# A nanobody against an H-type lectin domain

The binder covers a run of strand on the target, the neighbouring strands and two loops rich in alanine. This surface offers backbone for hydrogen bonding, small hydrophobic side chains, a few aromatic rings and an arginine. The target is an H-type lectin domain-containing protein from a Pseudomonadota bacterium, possibly just one domain of it, and the binder is a 116-residue nanobody. All structures and binding outcomes here are predictions, with no experimental measurements behind them.

Target: MTRVRASATTTALAASLVVKADRGTLYGLTGYNNRSSSQFIQIHDASSLPADAAVPTIVFQVPATSPFSLDYNEGREFQVGIVVSNSSTAATKTIGSADCWFDVQYI

Starting binder: EVKLVESGGGLVQPGGSLRLSCAASGSGSFLVFAGWYRQTPGKQRDLVADIDEDGGTTYGDSVKGRFTISRDNTKNTVYLQMNSLKPEDTAVYYCYGIPRDLTLYWGQGTQVTVSS

Modelled complex:
């Protein structure tokens, strides 16, 4: 790979992280769900945090008080931008509290 | 690419039952998470039910006790059994599914109409 990967990370518990406000490639996401209930981690193809009810591109469930990781060795492309969030529902964004840590590797 | 096709919608009297199906096909189409939303005109989609690959389920408050989500992995199909239907259940019902690559897919929707 000829391009240098960047990192975006939370510095406090958060509900979301705007990783890149422009098109890019996701390579990795690690984090922790600090909530006492399961949550969905969503990745949106967007340049800023979308409103609730927005439909994410990528979704996975994380149990309560659990770490999570996601790795795309070949990269996953996003056309508008890369935003991660937690959500109480899978297929739409539903109000996420500041319950998560995120650490994202991207280009 | 994964494709989701809903079927089983239609017209039914109050108190009646319908079973919706959502068949997944395509490369990598096994769903690790799937469910149903519904939408009436002018409103956003509301969660009806979802199911994980181990059979764990979640239901919207307005359908608890009346609707049952299930799956048949040999047919790669998710079902919504709707009992004790009410006029307020009238909506377009959309299947969604998340395969192992975690990409979210939606079906095109199937109309359910409950009228007296």
């Amino acid at each position: 790979m000829t391009r240098v990967r960047a990192s975006a990370t939370t510095t406090a518990l958060a509900a979301s992280l705007v990783v890149k406000a422009d098109r890019g490639t996701l390579y990795g996401l690690t984090g922790y769900n600090n909530r006492s209930s399961s949550q969905f981690i969503q990745i949106h193809d967007a340049s800023s945090l979308p409103a609730d009810a927005a439909v994410p591109t990528i979704v996975f469930q994380v149990p309560a008080t659990s770490p999570f990781s996601l790795d795309y060795n070949e990269g996953r492309e996003f056309q508008v931008g890369i935003v991660v969030s937690n959500s109480s529902t899978a297929a739409t964004k539903t109000i996420g509290s500041a319950d998560c840590w995120f650490d994202v590797q991207y280009i | 690419e994964v494709k989701l096709v809903e079927s089983g919608g239609g017209l039914v009297q109050p108190g009646g039952s319908l079973r919706l199906s959502c068949a997944a096909s395509g490369s990598g189409s096994f769903l690790v998470f799937a469910g149903w939303y519904r939408q009436t005109p002018g409103k956003q989609r509301d969660l009806v039910a979802d199911i994980d690959e181990d059979g764990g389920t979640t239901y919207g408050d307005s359908v608890k006790g009346r609707f049952t989500i299930s799956r048949d992995n040999t047919k790669n199909t998710v079902y919504l059994q709707m009992n004790s239907l009410k006029p307020e259940d009238t909506a377009v019902y959309y299947c969604y599914g998340i395969p192992r690559d975690l990409t979210l897919y939606w079906g095109q929707g199937t109309q359910v109409t409950v009228s007296s």

Numbering is sequential along each chain and follows no antibody scheme. Every swap is in the binder, and each mutant is compared with the parent, the best design up to that point.

At the start, the binder's CDR3 pairs with the target's strand, backbone to backbone: Leu102 with target Val59, and Leu104 with target Thr57. Binder Phe33, in CDR1, rests on target Phe40 and Ala90. From the binder's framework, Tyr37 meets target Ala91 and Thr92, Trp106 meets target Val55 and Ala91, and Gln44 meets target Ala53.

## CDR3 and the target's strand

Provided p.Tyr96Leu, p.Ile98Arg and p.Thr103Ile are present, the binder's hold is predicted to loosen sharply. In the parent, Tyr96 lies against target Ala90 and Ala91, Ile98 touches target Val59, and Thr103 hydrogen-bonds to target Arg76. The mutant has no reliable pose. A long, charged arginine may suit the valine contact poorly, but these CDR3 swaps cannot be judged separately.

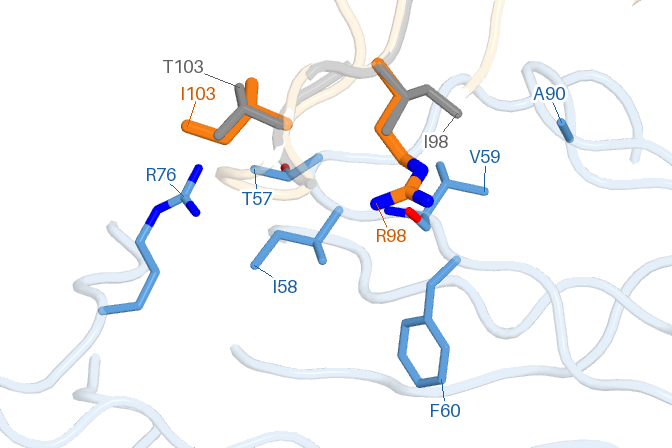
The p.Ile98Arg and p.Thr103Ile swaps, laid onto the parent's pose near target Val59 and Arg76, with old side chains gray, new ones orange and target residues blue. Only one of the repeated predictions is pictured each time, with dashes for its possible hydrogen bonds; the text goes by what most predictions agree on, which may be fewer bonds.

Put simply, p.Ile98Val with p.Leu102Asn is expected to make this binder stick more tightly, and the mutant becomes the parent. The shorter Val98 still reaches target Val59. Asn102 keeps the backbone bond to that residue but gives up leucine's contact with target Phe60. Elsewhere, the backbone of binder Asp101 gains a hydrogen bond to target Arg76, while binder Tyr37 loses one to target Thr92. Smaller side chains may let the loop settle better.

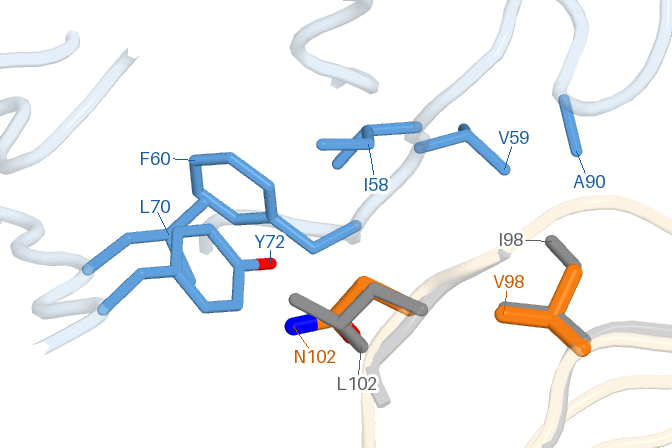
The p.Leu102Asn and p.Ile98Val swaps beside target Val59, Phe60, Leu70 and Tyr72.

For p.Phe33Tyr, p.Asp101Ser and p.Asn102Leu on the target, the prediction is probable impairment. Tyr33 keeps the ring's contacts with target Phe40 and Gln61 and adds a hydrogen bond to the latter, while Leu102 reaches target Phe60 and Leu70. However, Ser101 only grazes target Tyr72 and Arg76, to which the aspartate's backbone is hydrogen-bonded in the parent. That loss may outweigh the added contacts.

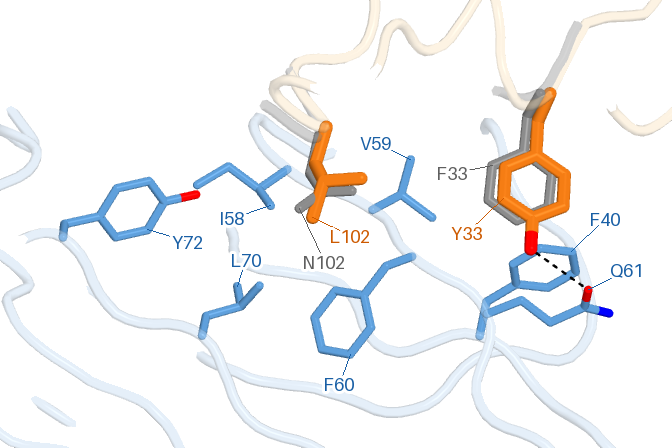
The p.Asn102Leu and p.Phe33Tyr swaps among target Phe40, Phe60, Gln61 and Leu70.

## CDR1, CDR2 and the patch around target Phe40

Annotation for the binder: p.Gly28Asp with p.Asp54Tyr is predicted to make it bind better, and both swaps are carried forward. Neither position 28 in CDR1 nor position 54 in CDR2 touches the target steadily, before or after. The contacts do not explain this gain.

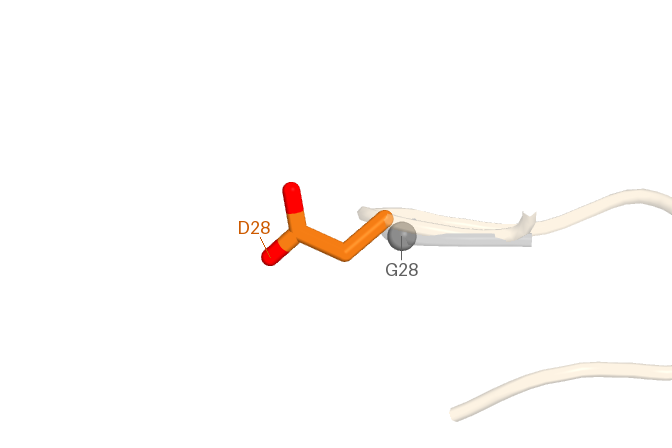
The p.Gly28Asp swap, with no target residue close enough to be drawn.

Under p.Phe33Trp and p.Thr57Ile, the modelled interface becomes weaker. The larger ring at 33 retains target Phe40 and Ala90 and extends to target Gln61. Binder position 57, in CDR2, has no lasting contact as either residue. Broader contact is thus no guarantee of improvement, and either swap could be responsible.

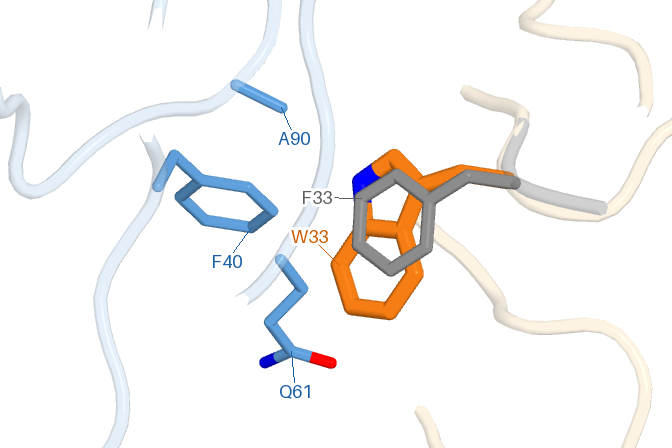
The p.Phe33Trp swap beside target Phe40, Gln61 and Ala90.

Provided p.Phe33Trp, p.Gly56Ser and p.Tyr96Pro are present, the binder's hold is expected to tighten, so this mutant is the new parent. Trp33 now spans target Phe40, Ala90 and Ala91. Pro96 touches only target Ala91, whereas tyrosine also covers Ala90, and binder position 56 stays out of steady contact. One plausible reading is that the compact proline leaves room for tryptophan to lie against the target's alanine loop.

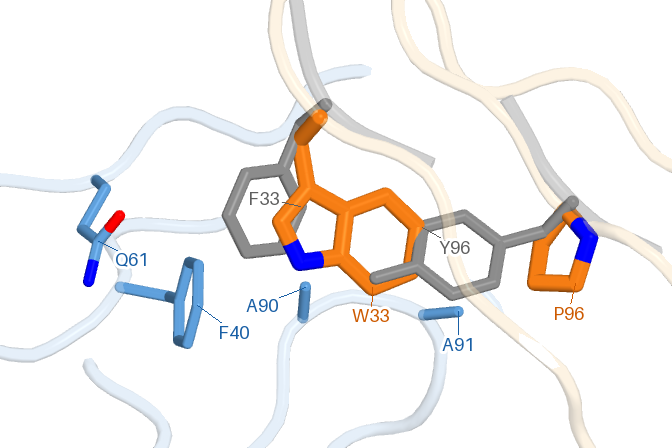
The p.Phe33Trp and p.Tyr96Pro swaps near target Phe40, Ala90 and Ala91.

Put simply, p.Trp33Tyr, p.Asn102Asp and p.Leu104Phe are predicted to make this binder stick far less tightly. Tyr33 loses target Ala91, and Asp102 adds a hydrogen bond to target Tyr72. Phe104 keeps leucine's contacts with target Pro56, Val59 and Ala91 and adds Val55, but binder Tyr37 comes off target Thr92. The rigid ring at 104 may be nudging the framework away.

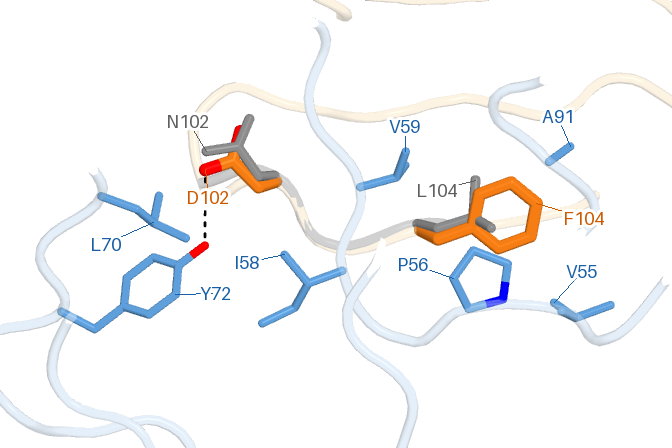
The p.Leu104Phe and p.Asn102Asp swaps near target Val55, Pro56, Val59, Tyr72 and Ala91.

The forecast for p.Trp33Phe, p.Tyr54Asp and p.Pro96Tyr on the target is probable impairment. Phe33 keeps only target Phe40, while Tyr96 covers target Ala90 as well as Ala91. Binder position 54 remains without steady contact. These reversions undo parts of two earlier gains, and tyrosine at 96 appears not to make up for what position 33 loses.

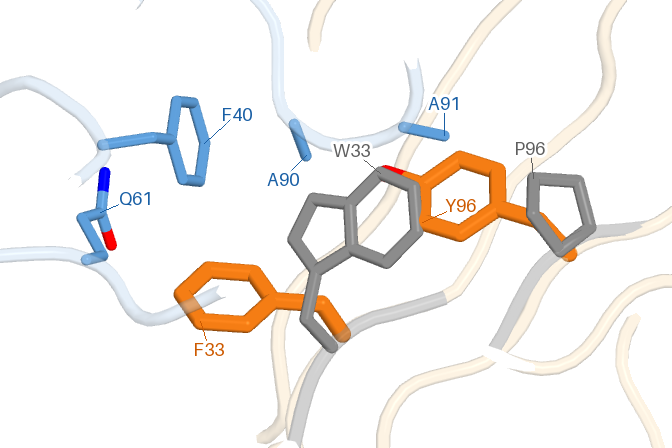
The p.Trp33Phe and p.Pro96Tyr swaps beside target Phe40, Ala90 and Ala91.

Annotation for the binder: with p.Trp33Tyr, p.Asp101Gln and p.Thr103His, it is predicted to bind much as before, and the parent stays. Tyr33 lets go of target Ala91, and Gln101 loses the backbone bond to target Tyr72. His103, polar like threonine, preserves the hydrogen bond to target Arg76. Binder Tyr37 gains a bond to the backbone of target Ala90, and binder Leu47 meets target Thr89, so the framework may offset the losses.

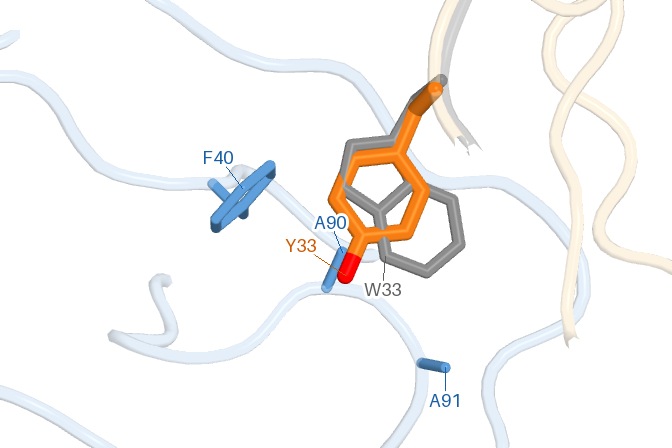
The p.Trp33Tyr swap next to target Phe40, Ala90 and Ala91.

## CDR3 between the strand and the alanine loop

Under p.Pro96Val and p.Leu104Tyr, the interface is expected to become much weaker. In the parent, both positions touch target Ala91, and Leu104 also fits against target Pro56 and Val59. No dependable pose emerges for the mutant. Tyrosine may be too bulky and polar for this hydrophobic spot, though valine could contribute.

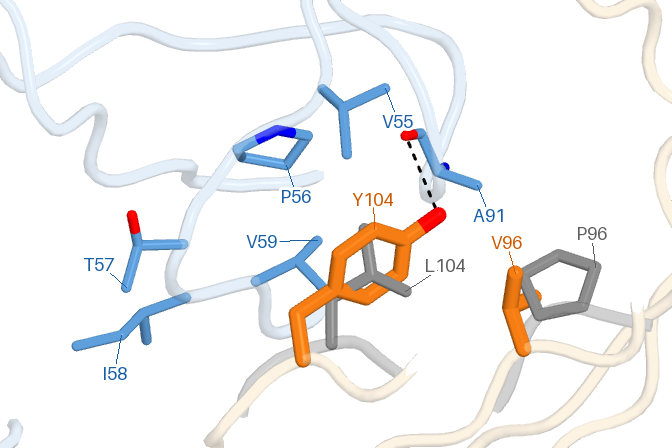
The p.Leu104Tyr and p.Pro96Val swaps near target Pro56, Val59 and Ala91.

Provided p.Trp33Met, p.Val98Ile and p.Asn102Tyr are present, the predicted hold stays about the same, and the parent is kept. Met33 retains target Phe40 but neither alanine, and Ile98 touches target Val59 just as valine does. Tyr102 keeps the backbone pairing and adds target Phe60 and Leu70. Binder Tyr37 and Leu47 again pick up target Ala90 and Thr89, respectively. Gains and losses seem to balance.

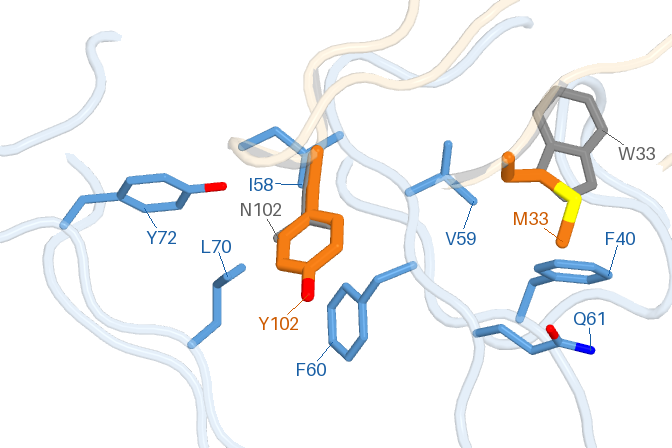
The p.Asn102Tyr and p.Trp33Met swaps among target Phe40, Val59, Phe60 and Leu70.

Put simply, p.Asn102Gly with p.Thr103Ile should, by prediction, make this binder stick less tightly. Gly102 still pairs with target Val59. Ile103 trades the hydrogen bond to target Arg76 for nonpolar contact with that residue and target Ile58, and binder Asp101 forms a salt bridge with the arginine. The cost may lie in the lost hydrogen bond or in glycine's flexibility.

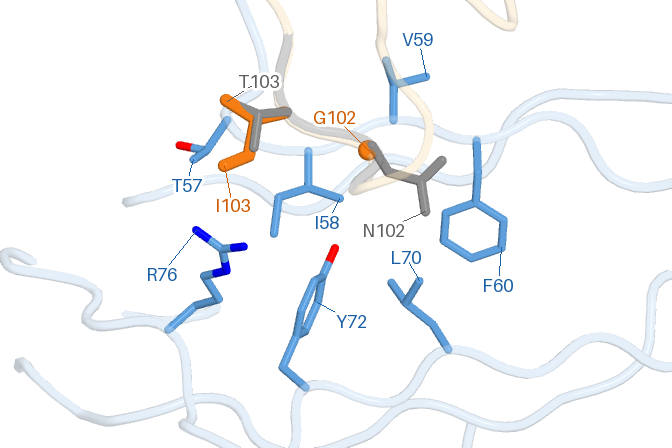
The p.Asn102Gly and p.Thr103Ile swaps beside target Ile58, Val59 and Arg76.

For p.Thr103Val and p.Leu104Phe on the target, the prediction is probable severe impairment. Valine has threonine's shape without its hydroxyl, so it merely leans on target Arg76. Phe104 again reaches target Val55, and this time binder Trp106 loses that residue, although binder Asn102 gains target Leu70. Both Phe104 mutants shed a framework contact, which suggests crowding.

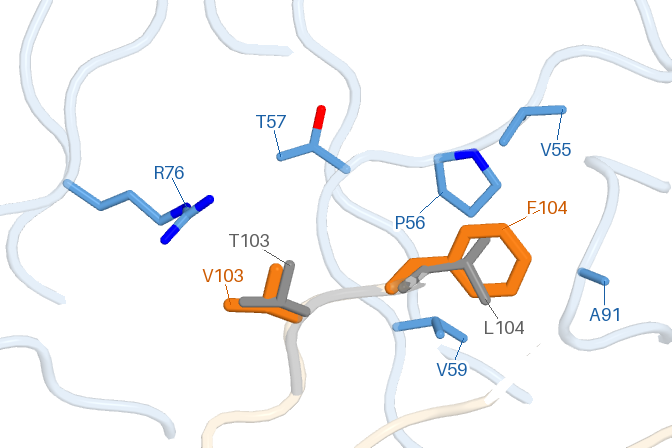
The p.Leu104Phe and p.Thr103Val swaps near target Val55, Pro56, Val59 and Arg76.

Annotation for the binder: p.Tyr54Asp with p.Pro96Tyr is predicted to make it bind far worse. Position 54 still makes no steady contact. Tyr96 covers target Ala90 and Ala91, while binder Trp33 leaves Ala91 and touches target Gln61. The same swaps cost less when accompanied by phenylalanine at 33, which supports the idea that Trp33 and Tyr96 compete for space.

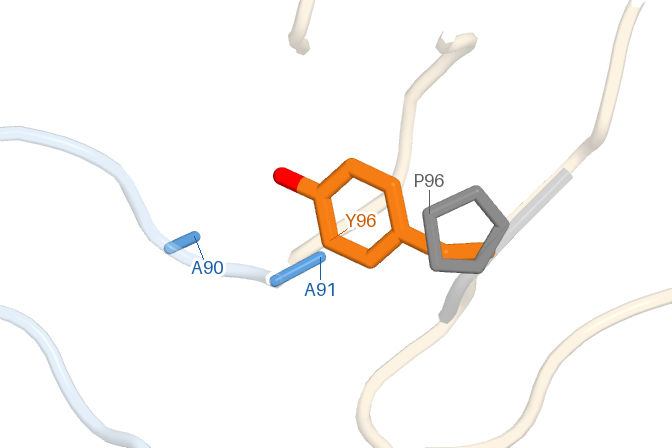
The p.Pro96Tyr swap against target Ala90 and Ala91.

Under p.Asp52Lys, p.Asn102Ser and p.Leu104Ser, the computed interface becomes far weaker, with no trustworthy pose. In the parent, the binder's Asp52, in CDR2, only brushes target Gln61, while positions 102 and 104 pair with the target's strand. Serine can offer the same backbone bonds but little of leucine's hydrophobic surface. The charge reversal at 52 may also matter.

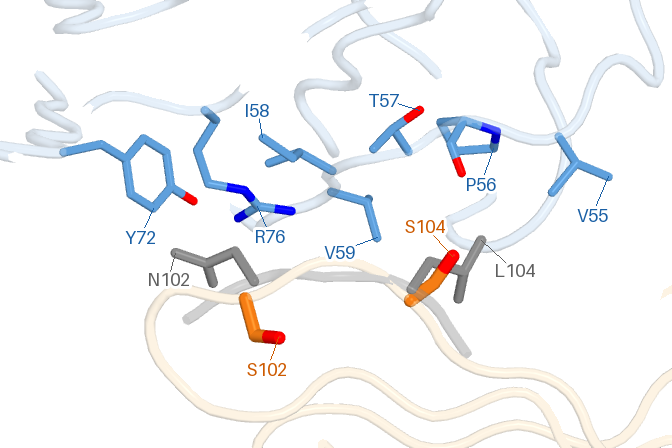
The p.Leu104Ser and p.Asn102Ser swaps, laid onto the parent's pose near target Pro56, Thr57 and Val59.

Provided p.Trp33Leu and p.Leu104Ser are present, the binder's hold is expected to loosen. Leu33 keeps only target Phe40. Ser104 still pairs with target Thr57 and adds a hydrogen bond to the backbone of target Pro56, but leucine's packing is gone. Binder Leu47 gains target Thr89, and binder Asn102 adds a bond to the backbone of target Val59. These additions apparently cannot replace the lost hydrophobic contact.

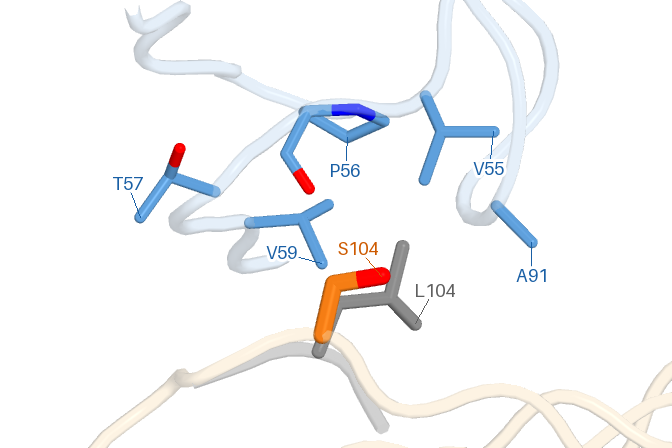
The p.Leu104Ser swap beside target Pro56, Thr57, Val59 and Ala91.

Put simply, p.Asn102Val, p.Thr103Leu and p.Leu104Tyr are predicted to make this binder stick much less tightly. The mutant cannot be placed on the target with confidence. The swaps alter the whole stretch that pairs with target Thr57 and Val59, and they remove the hydroxyl that bonds to target Arg76. The result fits the earlier Tyr104 mutant without isolating that swap.

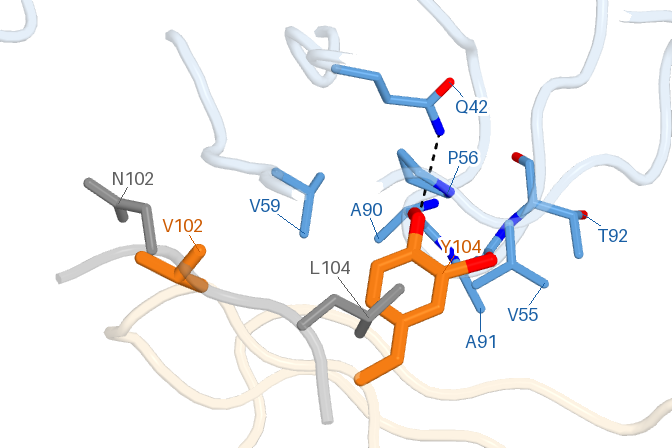
The p.Leu104Tyr and p.Asn102Val swaps near target Val55, Pro56, Val59 and Ala91.

## Around target Ala90 and Ala91

The forecast for p.Trp33Phe and p.Tyr54Asp on the target is a probable wash, and the parent stays. Phe33 holds target Phe40 and Ala90 but not Ala91, and position 54 remains out of steady contact. Binder Tyr37 bonds to the backbone of target Ala90, and binder Leu47 meets target Thr89. This mutant differs from the earlier, weaker Phe33/Asp54/Tyr96 mutant only at 96, so proline is favored over tyrosine there in this background.

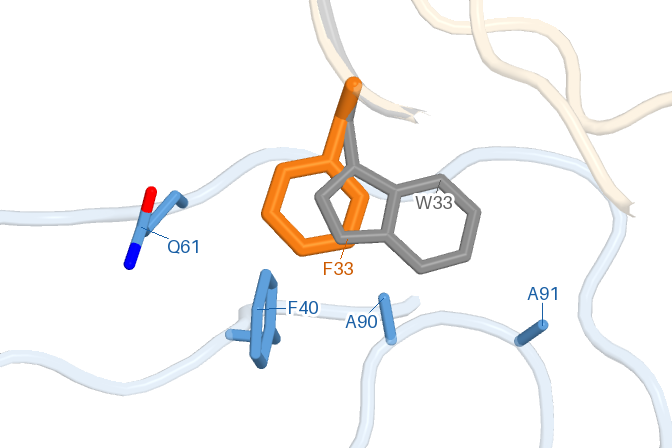
The p.Trp33Phe swap beside target Phe40, Ala90 and Ala91.

Annotation for the binder: p.Pro96Trp with p.Leu104Trp is predicted to make it bind far worse. Proline and leucine both sit against target Ala91 in the parent, and the mutant yields no credible pose. Two tryptophans probably overfill that shared space.

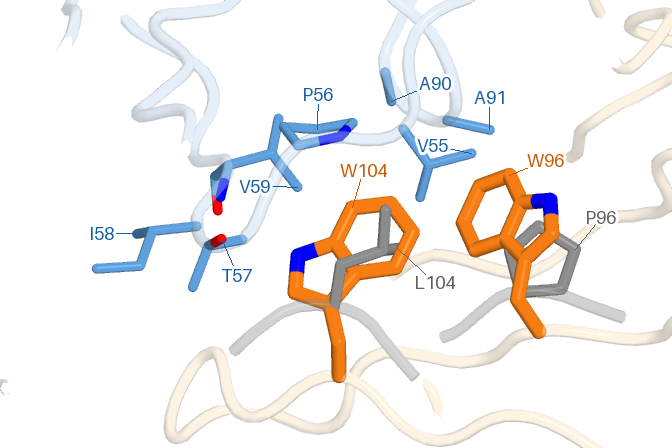
The p.Leu104Trp and p.Pro96Trp swaps near target Pro56, Val59, Ala90 and Ala91.

## The whole interface

The best design is the parent established by p.Phe33Trp, p.Gly56Ser and p.Tyr96Pro, which also carries p.Gly28Asp, p.Asp54Tyr, p.Ile98Val and p.Leu102Asn. It is predicted to bind far better than the starting binder, with a confidently modelled interface.

Final binder: EVKLVESGGGLVQPGGSLRLSCAASGSDSFLVWAGWYRQTPGKQRDLVADIDEYGSTTYGDSVKGRFTISRDNTKNTVYLQMNSLKPEDTAVYYCPGVPRDNTLYWGQGTQVTVSS

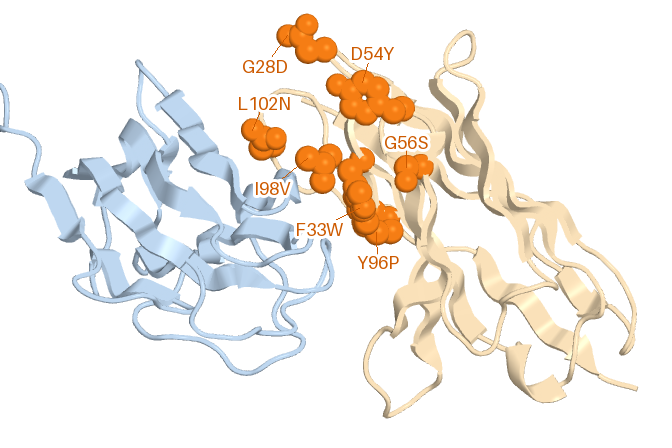
The final complex, with the target pale blue, the binder pale orange and the side chains that differ from the start as orange spheres.

The predictions favor a CDR3 that pairs with target Thr57 and Val59 through the backbone of binder positions 104 and 102. At 104 they favor leucine, against target Pro56, Val59 and Ala91. Every mutant with an aromatic residue or serine there fares worse, although each carries other swaps too. Position 102 is more permissive, with asparagine in the best design and tyrosine in a comparable one. Position 103 appears to need a hydrogen-bonding side chain for target Arg76, such as threonine or histidine. Valine or isoleucine at 98 covers target Val59, and Asp101 keeps a backbone bond to target Tyr72.

Against target Phe40, Ala90 and Ala91, the predictions favor a large hydrophobic residue at binder position 33 together with compact Pro96. Tryptophan serves at 33, and phenylalanine, tyrosine and methionine each appear in comparable mutants. The binder's framework residues Tyr37, Gln44 and Trp106 complete the interface. The changes to avoid are rings or serine at 104, purely hydrophobic residues at 103, and a bulky residue at 96, especially alongside Trp33.